Side-chain replacements in a minibinder against a response regulator

A proline sits in a loop just past a helix bearing a tyrosine and several charged side chains. Together with a neighboring strand, they form the site considered here, on a response regulator transcription factor from Alphaproteobacteria. All structures and changes in binding come from a model's predictions, with nothing measured in the lab.

The target, possibly one domain of the full protein, is: MDSHALRGRSILVVEEEPHVSRQLIDHFRRAGATVFAAGKLRDALYLAEHPALSAAVVNLRMGADNTTRVCRRLSHLGIPFMFHTRYDATEASRTWPAAPVVSKPADSAVVVNMVAGLMH

The starting binder, 65 residues long, is: SYMRRRMERFLRLLLEALREDTDPADPGEHREVLAAVEEAVKRPGRFTDKELEDIIDAAVAVLMQ

Predicted complex (target, then binder):
């Protein structure tokens, strides 16, 4: 993985599990990215509006809530995103066919490489 | 400019979030950040783009604690 693949990019990570979030943050930072991590749906909704945001990695659920509103906001803003989730992504892939899915568990390097591909 | 308008819109969202997270009786360490966001929303023309970016960074850092 290129240690500079995401230099100058800002990545939103929407993930409630602290261990998963920390692994993703570390790997994205090693690729040169600035990372905004949202562990709660409300924070993800606000951070999806960040003007510098380049791309996002979104779990399909945050506790009892789904992340559909976050995905709609990202889509409306033209921010590319992917799903990183253990949940069934069939409906999400139908709604957002351009959003790749990486099923948990996965090496965080796979997620980082997928995000790098979204911005080309 | 488009990016300037996006920063101003985002600052309004950050203000609402900060007000929801701040105890009005004891705003504590958030007080300076909240005041800066309030001023930037009220009088955005007083600030350069770089100043707005710095205020945004500070507000995001507070909210993500």
């Amino acid at each position: 993985m290129d240690s500079h693949a995401l230099r100058g990019r800002s990545i939103l990570v929407v993930e409630e599990e602290p261990h998963v979030s920390r692994q993703l943050i570390d790997h994205f930072r090693r690729a040169g990215a600035t990372v905004f991590a949202a562990g709660k749906l409300r924070d993800a909704l606000y951070l999806a509006e960040h003007p510098a945001l380049s791309a996002a990695v979104v779990n399909l659920r945050m506790g009892a809530d789904n992340t559909t509103r976050v995905c709609r906001r990202l889509s409306h803003l033209g921010i590319p995103f992917m799903f990183h989730t253990r949940y069934d992504a069939t409906e999400a892939s139908r709604t957002w066919p351009a959003a790749p899915v990486v099923s948990k568990p996965a090496d965080s390097a796979v997620v980082v490489n997928m995000v790098a591909g979204l911005m080309h | 400019s488009y990016m300037r308008r996006r920063m101003e819109r985002f600052l309004r969202l950050l203000l609402e979030a900060l007000r929801e997270d701040t105890d009005p009786a004891d705003p504590g360490e958030h007080r300076e950040v909240l005041a800066a966001v309030e001023e930037a929303v009220k009088r955005p023309g007083r600030f350069t783009d770089k100043e707005l970016e710095d205020i945004i960074d500070a507000a995001v850092a507070v909210l993500m604690q």

The binder's first helix supplies most of the interface. Its M3, R6, M7 and F10 gather around the target's proline, P51, while R9, F10 and L13 meet target E49. Farther along, binder A17 lies against target Y46, and binder E20 and D21 form salt bridges with target R42. The third helix adds V60 and M64. Each mutant makes one replacement in the running best, initially this starting design.

The first mutant is R9H, which replaces a binder arginine that forms a salt bridge with target E49. It is predicted to bind better and becomes the running best. The histidine only grazes E49, and binder V60 loses contact with target L47. These losses do not explain the gain, though they suggest that the salt bridge is dispensable.

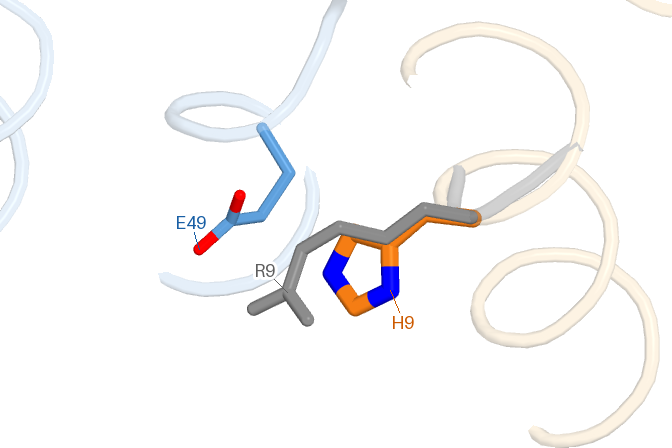
R9H is shown beside target E49, with the old side chain gray, the new one orange and the target's residues blue. Throughout, dashed lines are the polar contacts of just the one model drawn; the description keeps to bonds found in a majority of the models.

One turn along the helix, L13I changes a binder leucine that rests against target E49. The ranking is essentially unchanged, and leucine stays. Isoleucine reaches target Y46 as well as E49, but these equally sized hydrophobic side chains seem to serve equally well.

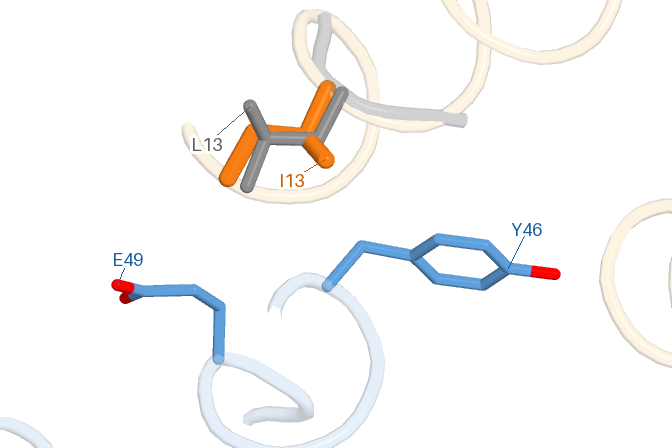
L13I is shown with target Y46 and E49.

M7K puts a lysine in the first helix where the binder's methionine touches target P51. Predicted affinity holds about steady, so the replacement is not kept. The lysine scarcely reaches P51, while binder L13 gains contact with target Y46. Close packing from position 7 may therefore contribute little.

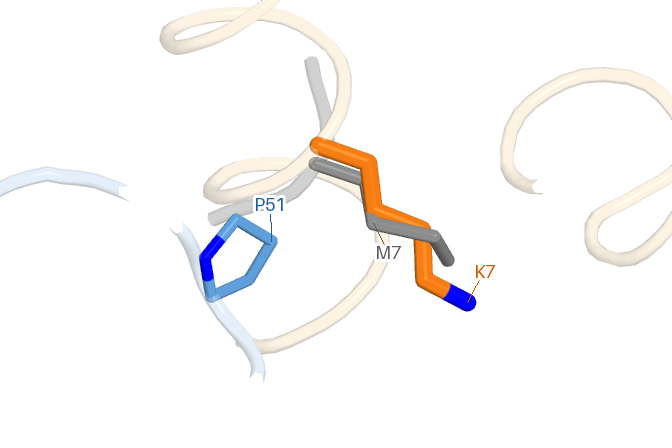
M7K is shown with target P51.

Binder F10 lies against target E49, H50 and P51, and F10D exchanges its ring for a short acidic group. By the model, this mutant is far less likely to bind. No reliable bound arrangement emerges. A likely reason is that aspartate gives up the ring's broad packing surface and brings a negative charge near E49.

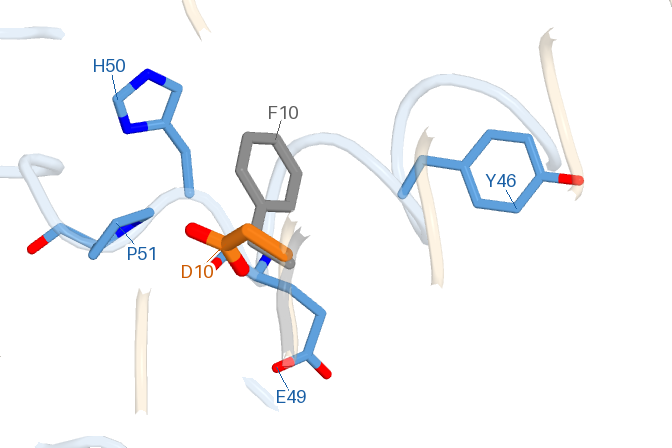
F10D is laid onto the earlier design's pose, with target Y46, E49, H50 and P51.

L13F introduces an aromatic ring in place of the binder leucine touching target E49. Predicted affinity decreases sharply. Phenylalanine contacts target Y46 and E49, just as the tolerated isoleucine does, so its partners alone do not explain the drop. The larger, rigid ring may fit the space poorly.

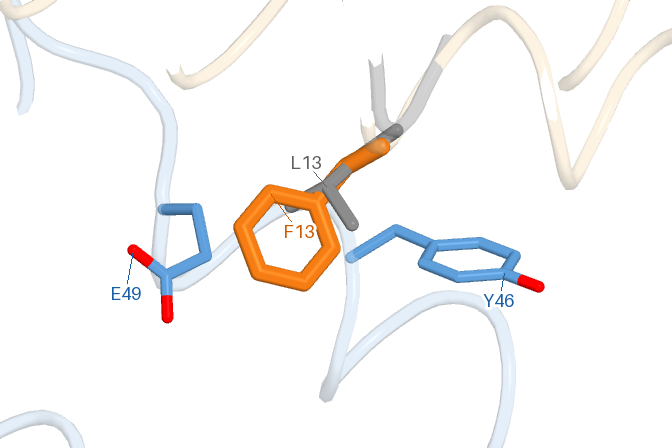
L13F is shown with target Y46 and E49.

Near the end of the first helix, A17R replaces the small binder alanine on target Y46 with a long, positive side chain. The predicted effect is roughly neutral, and the running best stands. Arginine keeps the Y46 contact and forms a salt bridge with target D43, and binder L13 also reaches Y46. However, the new charge sits close to target R42, so repulsion may cancel these gains.

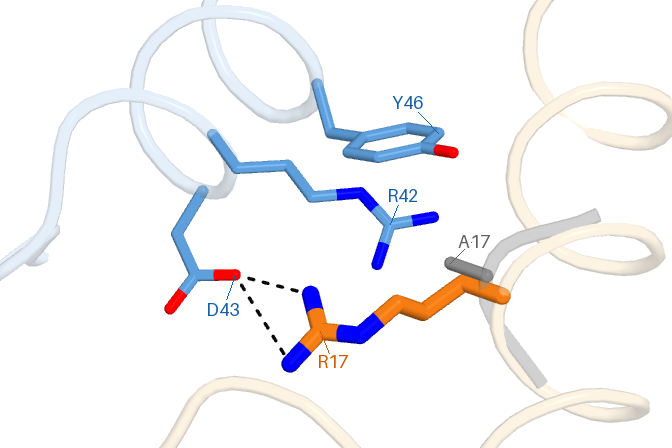
A17R is shown with target R42, D43 and Y46.

F10N substitutes a small, neutral amide for the binder ring that covers target E49, H50 and P51. It ranks far worse, and the model cannot place the binder with confidence. Since asparagine is uncharged, repulsion cannot account for both this result and that of aspartate. Loss of the ring is the more plausible common cause.

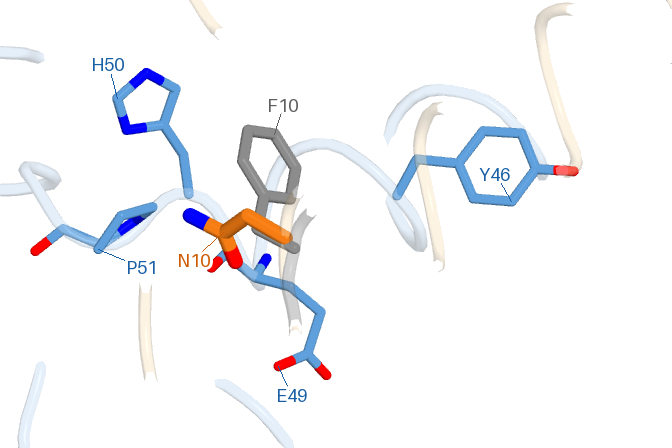
F10N is laid onto the earlier design's pose, with target Y46, E49, H50 and P51.

In the running best, binder R6 leans on target P51 and makes a hydrogen bond to the backbone of target E49. Replacing it with histidine, R6H, has a strongly negative predicted effect. Histidine nevertheless retains both interactions. Elsewhere, binder M3 loses target P51 and binder V60 regains target L47. The contacts give no clear explanation, although arginine's length or its positive charge near E49 could matter.

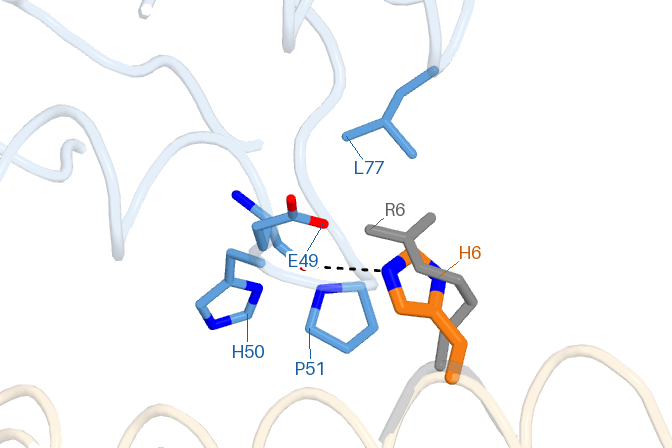
R6H is shown with target E49, H50, P51 and L77.

R6V puts a short, branched side chain in place of that same arginine, the partner of target P51 and the E49 backbone. The mutant is predicted to bind much worse. Its position on the target is uncertain, but valine has neither the reach, the charge nor a side-chain hydrogen bond donor to imitate arginine, which may explain the loss.

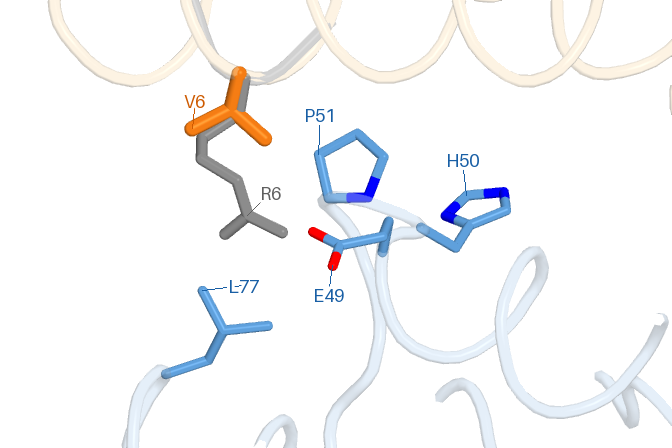
R6V is laid onto the earlier design's pose, with target E49, H50, P51 and L77.

With M7F, the binder methionine beside target P51 becomes a phenylalanine. This ranks worse. The ring still touches P51, and new contacts join binder F10 and V60 to target L47, and binder L13 to target Y46. Binder R6, however, loses its hydrogen bond to the target's E49 backbone. The bulky ring may shift the interface in a way that the added packing cannot repay.

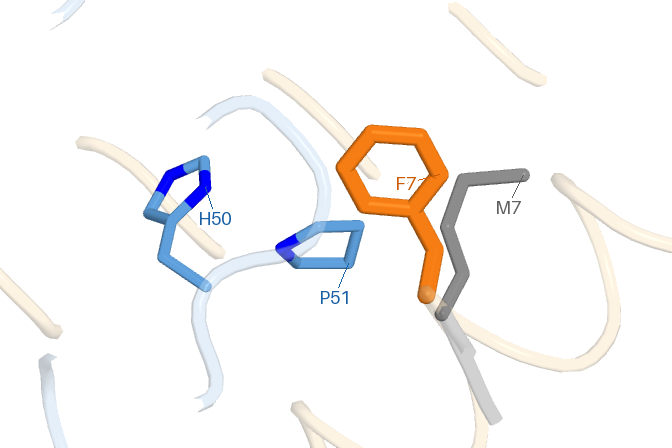
M7F is shown with target H50 and P51.

F10W enlarges the binder ring that sits on target E49, H50 and P51. Predicted affinity falls steeply, and the model finds no dependable pose. Aromatic character alone appears insufficient here, perhaps because tryptophan is too large for a space that suits phenylalanine.

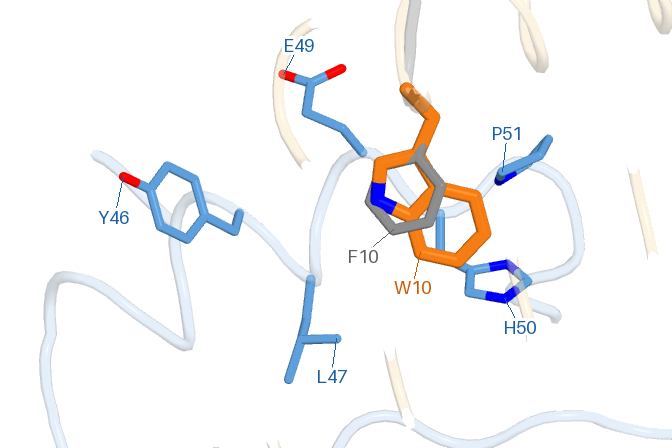
F10W is laid onto the earlier design's pose, with target Y46, L47, E49, H50 and P51.

A17V adds two methyl groups to the binder alanine facing target Y46. Predicted affinity increases, and this mutant, which also carries R9H, becomes the running best. Valine has the same partner as alanine. It probably covers more of the tyrosine ring, without bringing a charge near target R42 as arginine does.

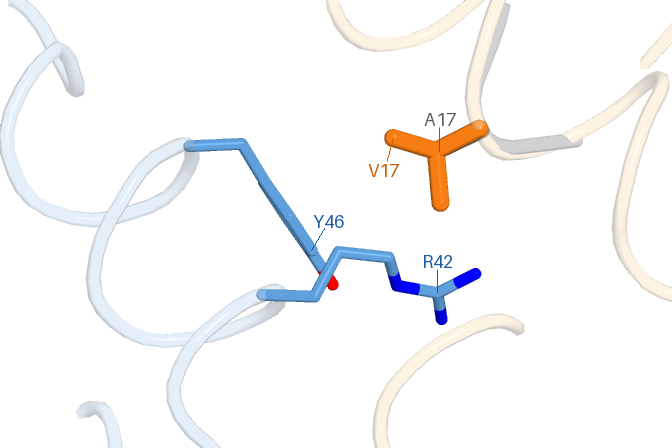
A17V is shown with target R42 and Y46.

In the third helix, binder M64 now rests on the target's strand residues F36 and A37, whereas in the starting design it touches D43 and L47. M64E makes this side chain acidic. The model finds the mutant far less likely to bind and gives it no trustworthy placement. Pressing a carboxylate against this nonpolar patch would probably strip away its water with little in return.

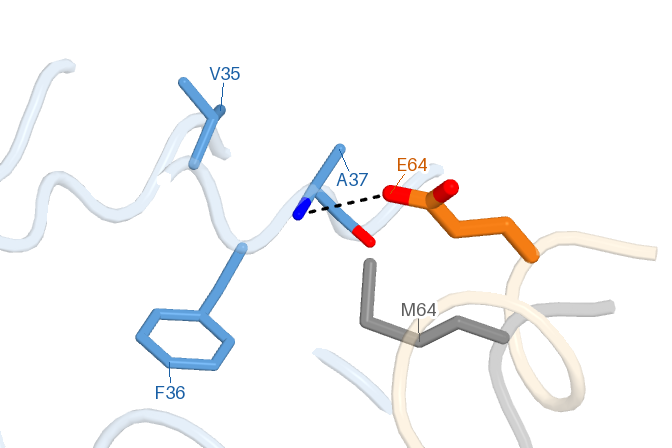
M64E is shown with target V35, F36 and A37.

V17P exchanges the binder valine on target Y46 for proline. The predicted effect is negative. Proline still touches Y46, but binder M64 loses contact with target A37. Because proline lacks the backbone hydrogen used in helical bonding, it may distort the end of the first helix.

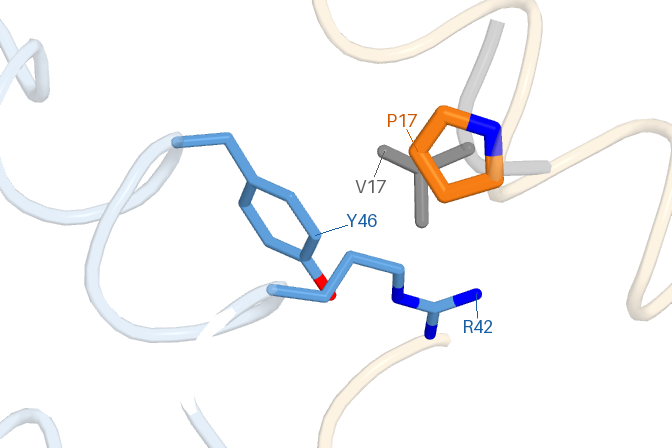
V17P is shown with target R42 and Y46.

R6I places isoleucine where the binder's arginine meets target P51 and bonds to the E49 backbone. It ranks far below the running best, with no convincing complex predicted. As with valine, a purely hydrophobic side chain seems unable to do arginine's job.

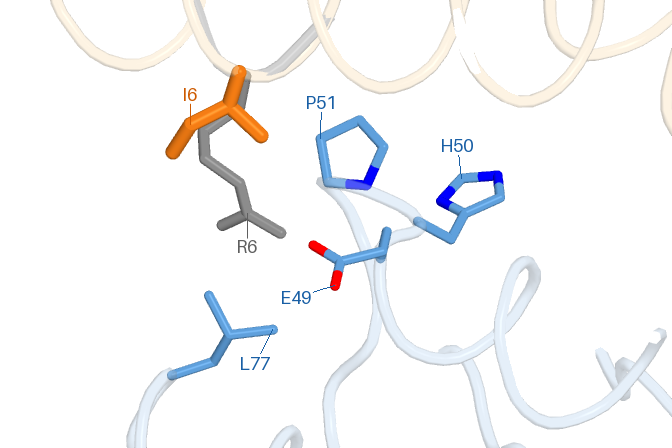
R6I is laid onto the earlier design's pose, with target E49, H50, P51 and L77.

M7K is now made in the binder carrying V17, again replacing the methionine on target P51. The mutant is predicted to bind about as well as the running best, which keeps its methionine. This time lysine does lie against P51, presumably using its flexible hydrocarbon stem much as methionine would.

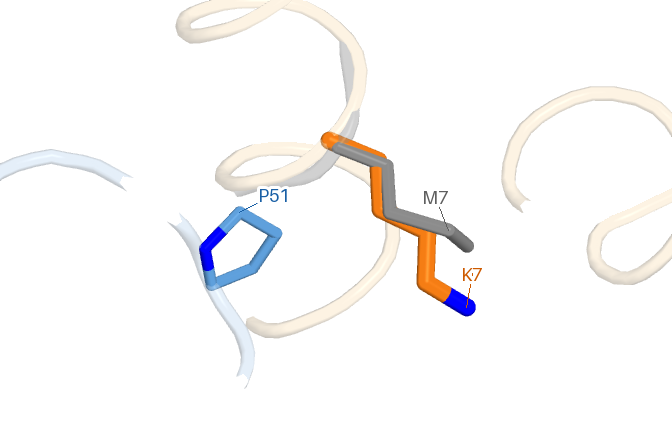
M7K is shown next to target P51.

M64I gives the binder a branched side chain in place of the methionine on target F36 and A37. The ranking hardly moves, and methionine is retained. Isoleucine keeps F36 and trades A37 for target L47. Set beside the glutamate result, this suggests that hydrophobic character matters more here than exact shape.

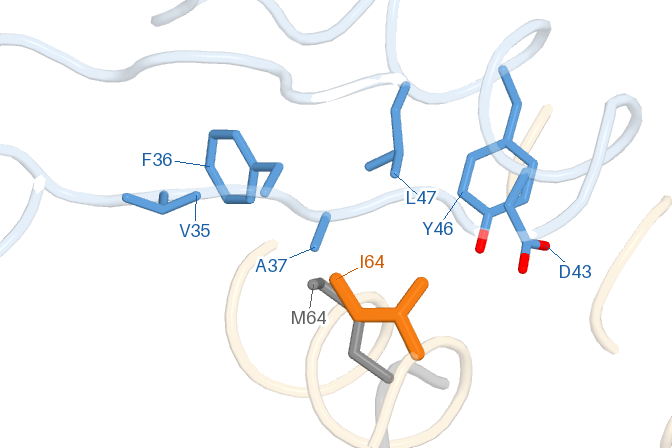
M64I is shown with target V35, F36, A37, D43, Y46 and L47.

Binder F10 now touches target Y46 as well as E49, H50 and P51, and F10Q replaces it with a flexible amide. The mutant is predicted to bind far worse, and its bound arrangement is unresolved. Glutamine is longer than asparagine, but apparently it too cannot stand in for a flat, nonpolar ring.

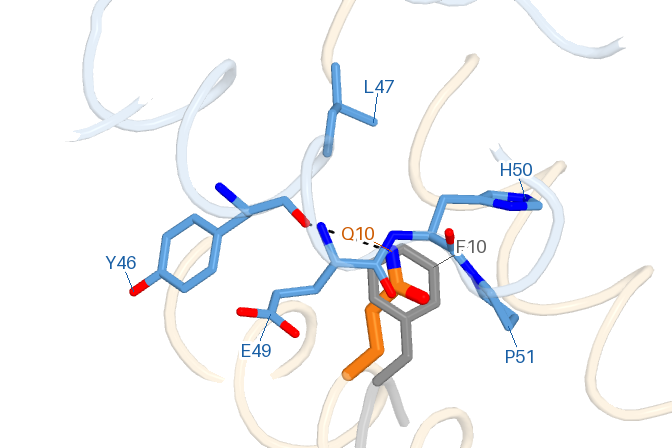
F10Q is laid onto the earlier design's pose, with target Y46, L47, E49, H50 and P51.

The best design overall carries R9H and A17V. It ranks far better than the start, and its interface is predicted with confidence.

Its sequence is: SYMRRRMEHFLRLLLEVLREDTDPADPGEHREVLAAVEEAVKRPGRFTDKELEDIIDAAVAVLMQ

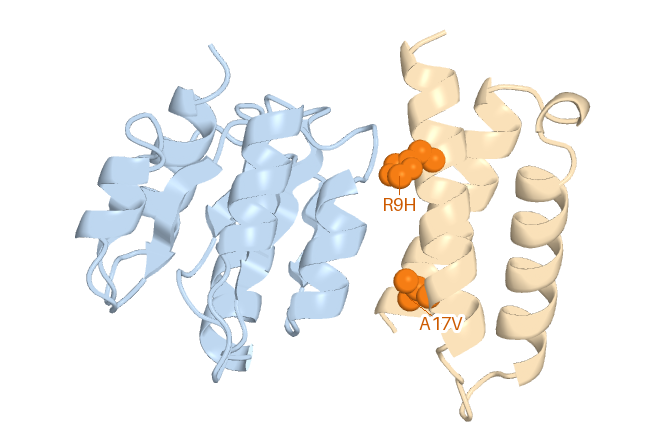
The whole final complex is shown with the target pale blue, the binder pale orange and the side chains that differ from the start as orange spheres.

Against this target, the predictions favor a binder that holds the region from E49 to P51 with phenylalanine at position 10 and arginine at position 6. Every replacement tried at either position carries a large predicted cost. Over target Y46, they favor a compact hydrophobic residue, valine, at binder position 17, with binder L14 and L63 also lying on that tyrosine. Binder position 13 accepts leucine or isoleucine, position 7 a flexible methionine or lysine, and position 64 methionine or isoleucine against target F36. At binder position 9, histidine is preferred to the salt-bridging arginine. Binder E20 and D21 still pair with target R42, though their contribution is untested.

The predictions argue against polar residues or tryptophan at binder position 10, histidine or branched hydrophobic residues at 6, phenylalanine at 7 or 13, proline at 17 and glutamate at 64.